A glutamate at the end of a helix is the landmark of this site: the starting binder reaches it with two arginines, while nearby hydrophobic side chains meet a strip of leucines and isoleucines. The target is a DNA-binding protein, possibly just one domain of it, and the binder is a 65-residue miniprotein that meets it with two helices.

Target sequence: MTELTKDDEYGIISKTMQNIRSLRAYAREITFEQLVEMQEKLNVVIEERREDAEREAAEREEREKKRQELIQLIQSEGFDLSELASGATDSGNKTKKAGKKAPAKYQFEENGQVVQWSGRGRTPKAIAEALASGRSLEEFLIEK

Starting binder: SENEARLARLQAILRLAERYIREETDEESRAMYKRMRFIVLNMILAAKIEIADERREARRRHGHQ

The two are predicted to dock like this:
Amino acid sequence: MTELTKDDEYGIISKTMQNIRSLRAYAREITFEQLVEMQEKLNVVIEERREDAEREAAEREEREKKRQELIQLIQSEGFDLSELASGATDSGNKTKKAGKKAPAKYQFEENGQVVQWSGRGRTPKAIAEALASGRSLEEFLIEK
Amino acid sequence: SENEARLARLQAILRLAERYIREETDEESRAMYKRMRFIVLNMILAAKIEIADERREARRRHGHQ
Repeated sequence: MTELTKDDEYGIISKTMQNIRSLRAYAREITFEQLVEMQEKLNVVIEERREDAEREAAEREEREKKRQELIQLIQSEGFDLSELASGATDSGNKTKKAGKKAPAKYQFEENGQVVQWSGRGRTPKAIAEALASGRSLEEFLIEK
Repeated sequence: SENEARLARLQAILRLAERYIREETDEESRAMYKRMRFIVLNMILAAKIEIADERREARRRHGHQ
């Protein structure tokens, strides 16, 4: 005698319940009272799942709000979390206040290319990526 | 000064990140907040260096007239 696996059993139930013609055929084989009992039990499970699904969705939404809040605050202070793609053009925004340019304090080398940064204004893309990967800014100090 | 105001803002962001780390139960999310905390700590370091340089430059101008 061959026993059905849980997967086999669930597959049979799923096909029958998800096809109205199959469900009607099955319903003819059971009593009306049995059909009502199945409906009642299914409703209990559906409501339990609905409550869980709503709670999980609310938790995901709250996490997303917290994440976006921190990203916005960090970016407002000049740390660009955007692209890992090749932005290629002008580094950083240099339209700050007029005045003396600060000397470079940080240096990052990548593939023979050198990126320097004074520590002021927007963080250069290469340095931002290094920090995001867990490297410390102290590693890039030119001299101190 | 502007750098001191920025330092104060960064310290507030750090406290927020630390709060989110304490409140979060999802491991992946908490790791993300820890990464953000690390970034903010480095921004704080840079701000402190800038403040120190401003003070050194001010002393140099007044001390060597």

Every structure and every shift in binding here is computed, not measured. Each step edits the current lead, the best design so far, and is compared with it.

## Step 1: Arg6 and Phe38

Q: Is R6N/E24Q/F38E/D53E predicted to improve binding, or is it a liability?

A: It's a large liability, with no reliable pose. The edits remove charges that pair the binder's Arg6 and Glu24 with the target's Glu77 and Arg63, and replace a ring resting on the target's Gly134–Ser136 loop. Any of these could matter.

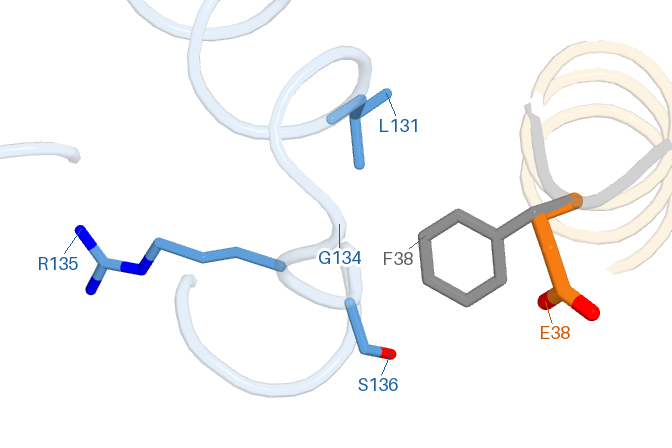
F38E, laid onto the earlier pose near the target's Gly134–Ser136, with the old side chain gray, the new one orange and the target blue. Only one of the repeated predictions is pictured each time, with dashes for its possible hydrogen bonds; some don't hold up in repeat predictions, and the text doesn't count them.

## Step 2: Phe38 and Glu50

Q: Which way does F38H/E50D shift predicted affinity?

A: Neither way, so the lead stays. The binder's His38 hydrogen-bonds to the target's Gly134 and Arg135 backbone, but its Asn42 loses a bond to Ser136. The shorter Asp50 keeps the target's Lys105 and lets go of Arg120. Gains and losses may cancel.

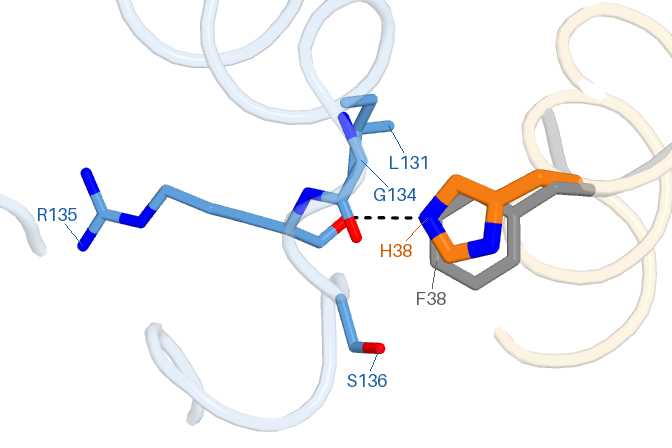
F38H beside the target's Leu131, Gly134, Arg135 and Ser136.

## Step 3: Leu16 and Tyr20

Q: True or false: L16F/Y20F and the current lead should bind about equally?

A: False; the variant is predicted to bind worse. Without its hydroxyl, binder position 20 still lies against the target's Lys66 and Leu70 but cannot hydrogen-bond to Glu69. Phe16 trades the target's Glu69 and Leu70 for Leu73. Both edits give up Glu69, a plausible cost.

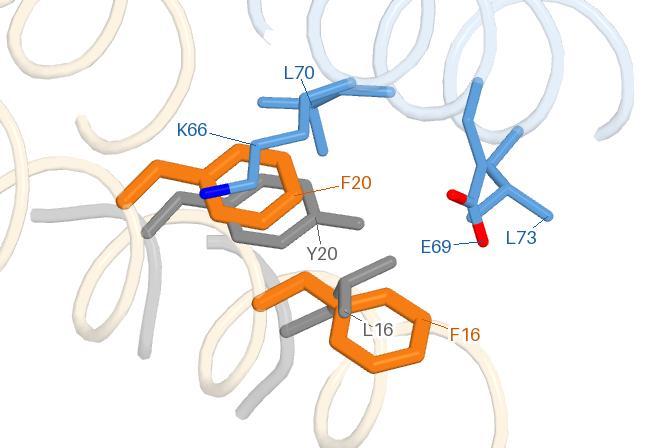
L16F/Y20F with the target's Lys66, Glu69, Leu70 and Leu73.

## Step 4: Along the first helix

Q: Does the R6Q/R9Y/I13V/S29E variant retain less predicted affinity than the current lead?

A: Yes, far less, and no convincing pose emerges. Both binder arginines that pair with the target's Glu77 are gone, and the side chain touching its Leu73 shrinks. The lost charges are the natural suspects, though untested alone.

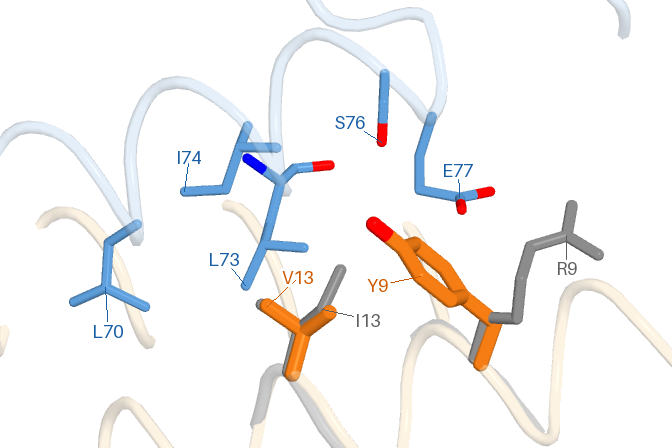
R9Y/I13V laid onto the earlier pose, near the target's Leu73 and Glu77.

## Step 5: Along the second helix

Q: May I ask whether F38Q/M43R/L45H/E54D reduces the binder's modelled hold?

A: Yes, the hold is reduced, and the binder shifts. Its Arg43 keeps the target's Phe79 and pairs with Glu83, but Gln38 and His45 lose the packing their greasier predecessors had. The binder's Asn42 also loses its hydrogen bonds. One new salt bridge seems poor compensation.

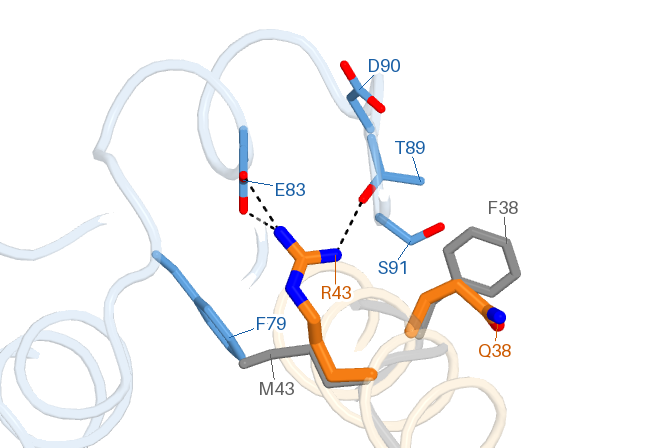
F38Q/M43R, with the old binder laid onto the new pose, near the target's Phe79 and Glu83.

## Step 6: Asn42 and Asp53

Q: Is N42Q/D53W expected to help binding or hurt it?

A: Neither, and the lead is unchanged. The binder's Gln42, another amide, preserves the hydrogen bonds to the target's Ser136 and Leu137 backbone. Trp53 exchanges a salt bridge with the target's Lys105 for packing against Pro103 and Lys105, apparently an even trade.

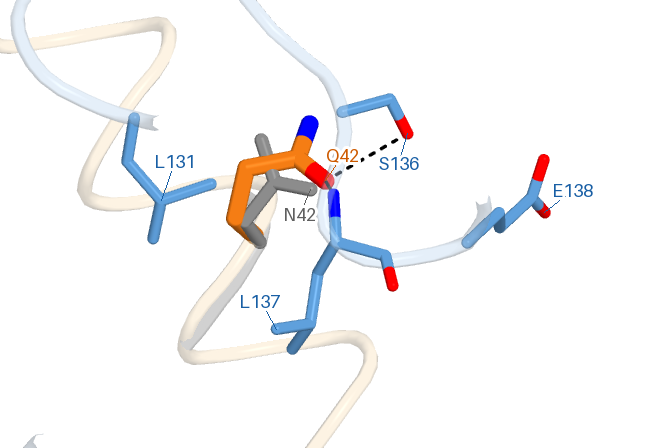
N42Q among the target's Leu131, Ser136, Leu137 and Glu138.

## Step 7: Met36 and Ile39

Q: In which direction does L10N/M36Y/I39W/E50S move predicted affinity?

A: Sharply downward, leaving no trustworthy pose. In the lead, the binder's Met36 nestles against the target's Leu70, Ile71 and Ile74, and Ile39 against Phe79. Two large rings may crowd this patch, but the variant also gives up the binder's Leu10 and its Glu50 salt bridges.

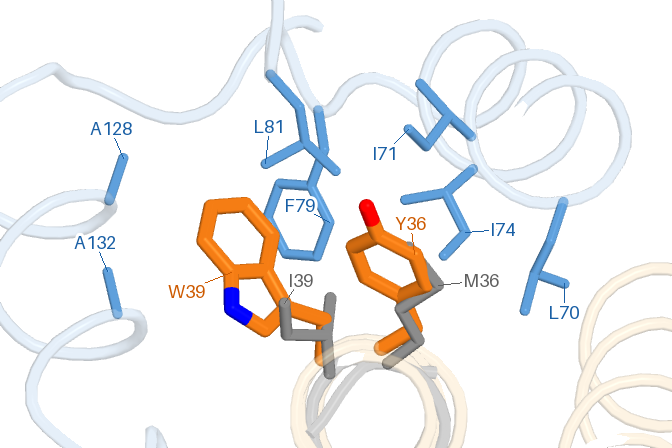
M36Y/I39W with the target's Leu70, Ile71, Ile74 and Phe79.

## Step 8: Tyr33 and Phe38

Q: Claim: Y33F/F38H/D53E/H64L binds about as well as the current lead in the model. True or false?

A: True, so the lead stands. The binder's Phe33 keeps the target's Leu70 and adds Lys66, His38 again bonds to the loop backbone, and Glu53 still pairs with Lys105. Binder position 64 stays off the interface. The main chemistry is conserved.

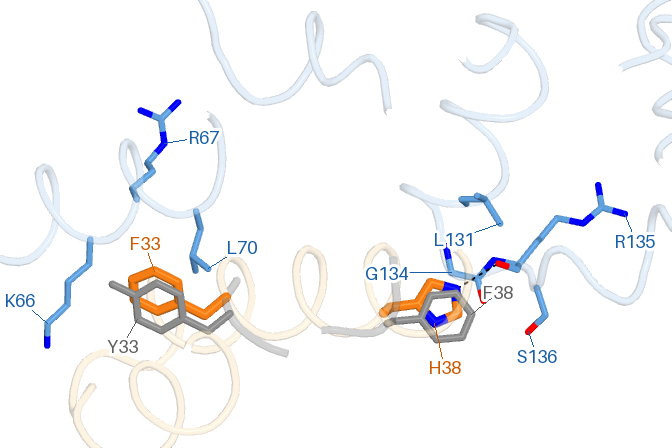
Y33F/F38H with the target's Lys66, Leu70, Gly134 and Arg135.

## Step 9: Arg6, Leu16 and two acids

Q: Is R6Y/L16A/E24A/D53H expected to keep less affinity than the current lead?

A: Yes, much less; the model finds no dependable pose. The binder loses the charges facing the target's Glu77, Arg63 and Lys105, plus a leucine against Leu70. Every variant lacking the binder's Arg6 has fared this way, though always with other edits.

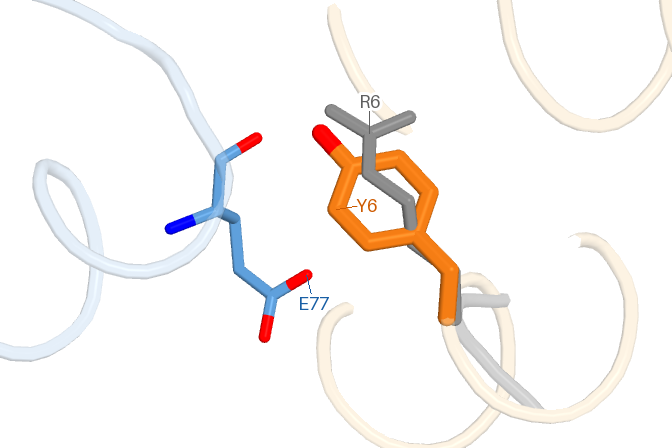
R6Y laid onto the earlier pose beside the target's Glu77.

## Step 10: Ile13 and Ser29

Q: Does I13T/S29E loosen the predicted hold?

A: No, it is essentially unaffected, and the lead remains. The binder's Thr13, branched like isoleucine, still touches the target's Leu73. Glu29 gains a salt bridge to the target's Arg67 without a net benefit, perhaps because exposed charges are already well satisfied by water.

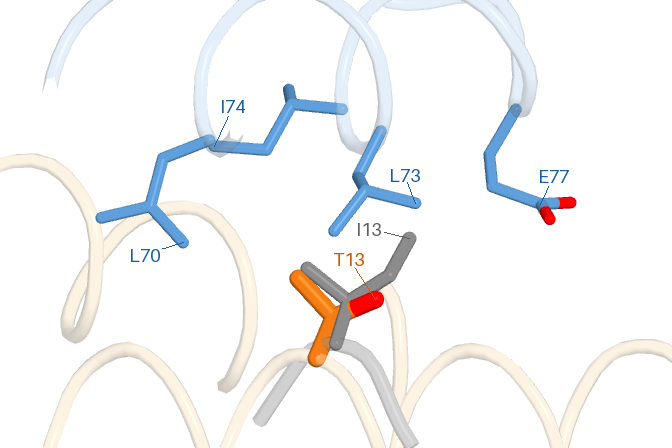
I13T near the target's Leu70, Leu73, Ile74 and Glu77.

## Step 11: Four positions on the second helix

Q: Does M32E/F38H/L45F/E50D improve modelled binding, or is it a liability?

A: It improves binding and becomes the current lead. The binder's Glu32 keeps methionine's contact with the target's Arg67 and adds a salt bridge. Phe45 spreads from the target's Glu138 onto Leu137. Since F38H/E50D was neutral in step 2, the gain probably involves M32E, L45F or both.

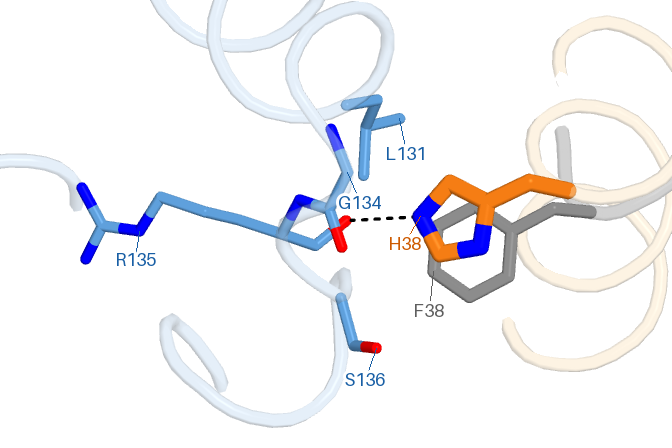
F38H against the target's Gly134–Ser136 loop and Leu131.

## Step 12: Tyr33 and Phe45

Q: Which way is Y33V/F45K expected to shift affinity?

A: Downward. The binder's small Val33 keeps the target's Arg67 but loses Leu70 and a hydrogen bond to the Arg63 backbone. Lys45 leaves the target's Leu137 and only grazes Glu138, despite their opposite charges. Lost ring packing is a likely cause.

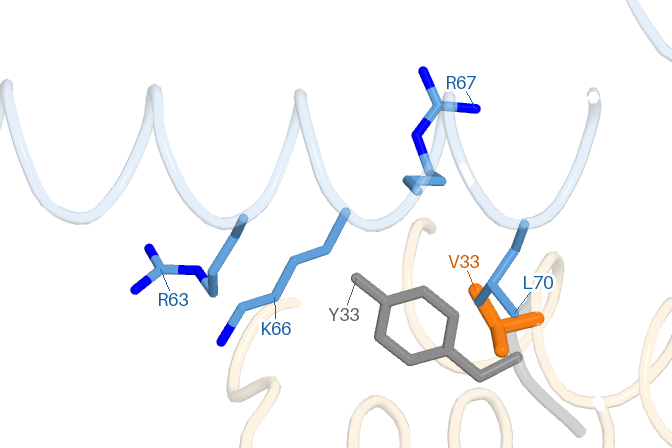
Y33V with the target's Arg63, Lys66, Arg67 and Leu70.

## Step 13: From Glu32 to Ile49

Q: True or false: E32D/Y33E/N42L/I49Y matches the current lead in predicted binding?

A: False; it binds worse, in a shifted pose. The binder's Asp32 still pairs with the target's Arg67, but Glu33, Leu42 and Tyr49 make no lasting contact. Leucine cannot replace asparagine's hydrogen bond to the target's Leu137 backbone, and glutamate is a poor partner for its Leu70.

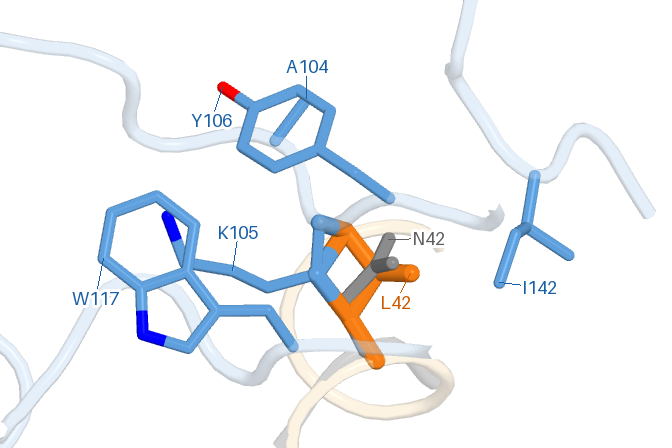
N42L, with the old binder laid onto the new pose, near the target's Lys105, Tyr106 and Trp117.

## Step 14: Asn3 and Ser29

Q: Does N3D/S29L retain less computed affinity than the current lead?

A: No, it holds more and takes over as lead. Binder position 3, previously idle, now forms a salt bridge with the target's Arg120. Leu29 gives up serine's hydrogen bond to the target's Arg63 and lies along Arg67, whose long carbon chain can suit a leucine. Either edit could be responsible.

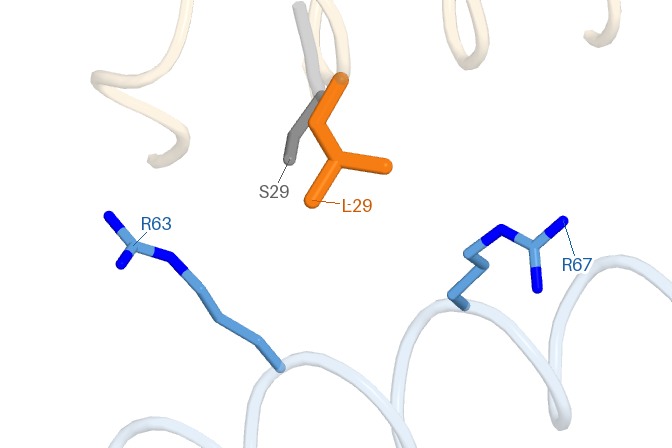
S29L beside the target's Arg63 and Arg67.

## Step 15: Leu29 and Met36

Q: Would L29A/M36F weaken the modelled grip?

A: No, it is about the same, and the lead is kept. The binder's Ala29 touches the target's Arg63 instead of Arg67. Phe36 retains the target's Leu70, Ile71 and Ile74 and reaches Leu81. A ring evidently fits here, so bulk at 36 alone is unlikely to explain step 7.

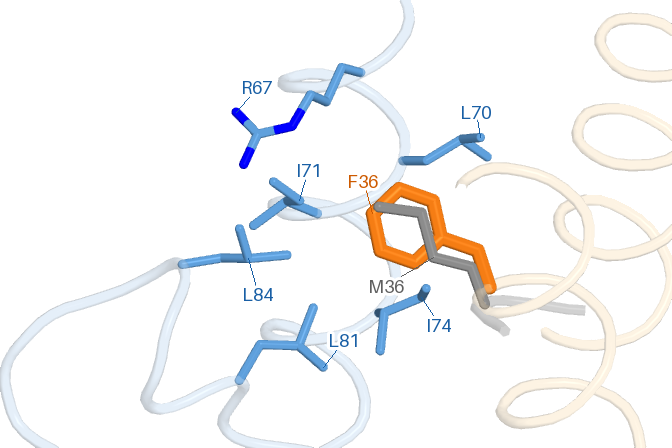
L29A/M36F's position 36 edit among the target's Leu70, Ile71, Ile74 and Leu81.

## Step 16: Asp50 and Ala52

Q: Is D50W/A52R a predicted improvement or a liability?

A: An improvement, making it the current lead. The binder's Trp50 surrenders a salt bridge with the target's Lys105 but covers Ala102, Pro103, Lys105, Ser118 and Arg120, and hydrogen-bonds to the Ser118 backbone. Arg52 reaches the backbone of the target's Glu143 and Lys144, where alanine made no steady contact. Both widen the interface, and their effects can't be separated.

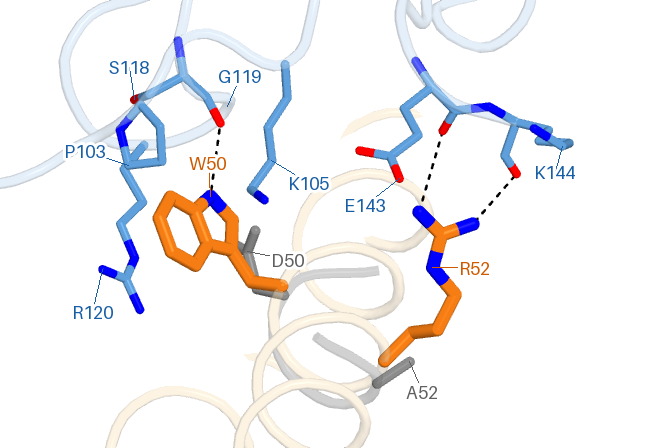
D50W/A52R with the target's Pro103, Lys105, Ser118, Arg120, Glu143 and Lys144.

## What this target wants

The best design, predicted to bind far better than the start, carries N3D/S29L/M32E/F38H/L45F/E50W/A52R.

Final binder: SEDEARLARLQAILRLAERYIREETDEELRAEYKRMRHIVLNMIFAAKIWIRDERREARRRHGHQ

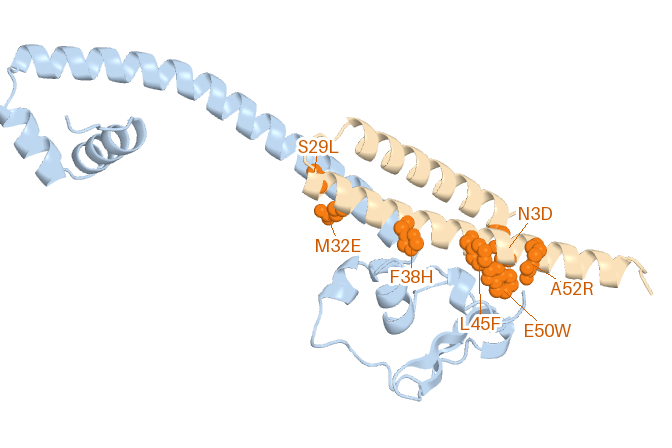
The final complex, target pale blue and binder pale orange, with side chains changed from the start as orange spheres.

The predictions favor a hydrophobic center: binder Met36 or Phe36, Ile39, Val40 and Met43 against the target's stretch from Leu70 to Phe79, with rings at binder positions 33 and 45. Around it they favor matched charges: binder Arg6 and Arg9 for the target's Glu77, and acids at 3, 24 and 32 for its Arg120, Arg63 and Arg67.

Hydrogen bonds come from the binder's Tyr20, an amide at 42 and Arg52, while Trp50 offers a broad face to the target's Pro103 region. Binder position 38 accepts Phe or His, and 29 and 53 are fairly forgiving.

Because edits came in groups, these preferences are inferences. The predictions argue against stripping several salt bridges at once, removing the binder's Arg6 or the amide at 42, and putting small or charged side chains in place of the rings at 33 and 45.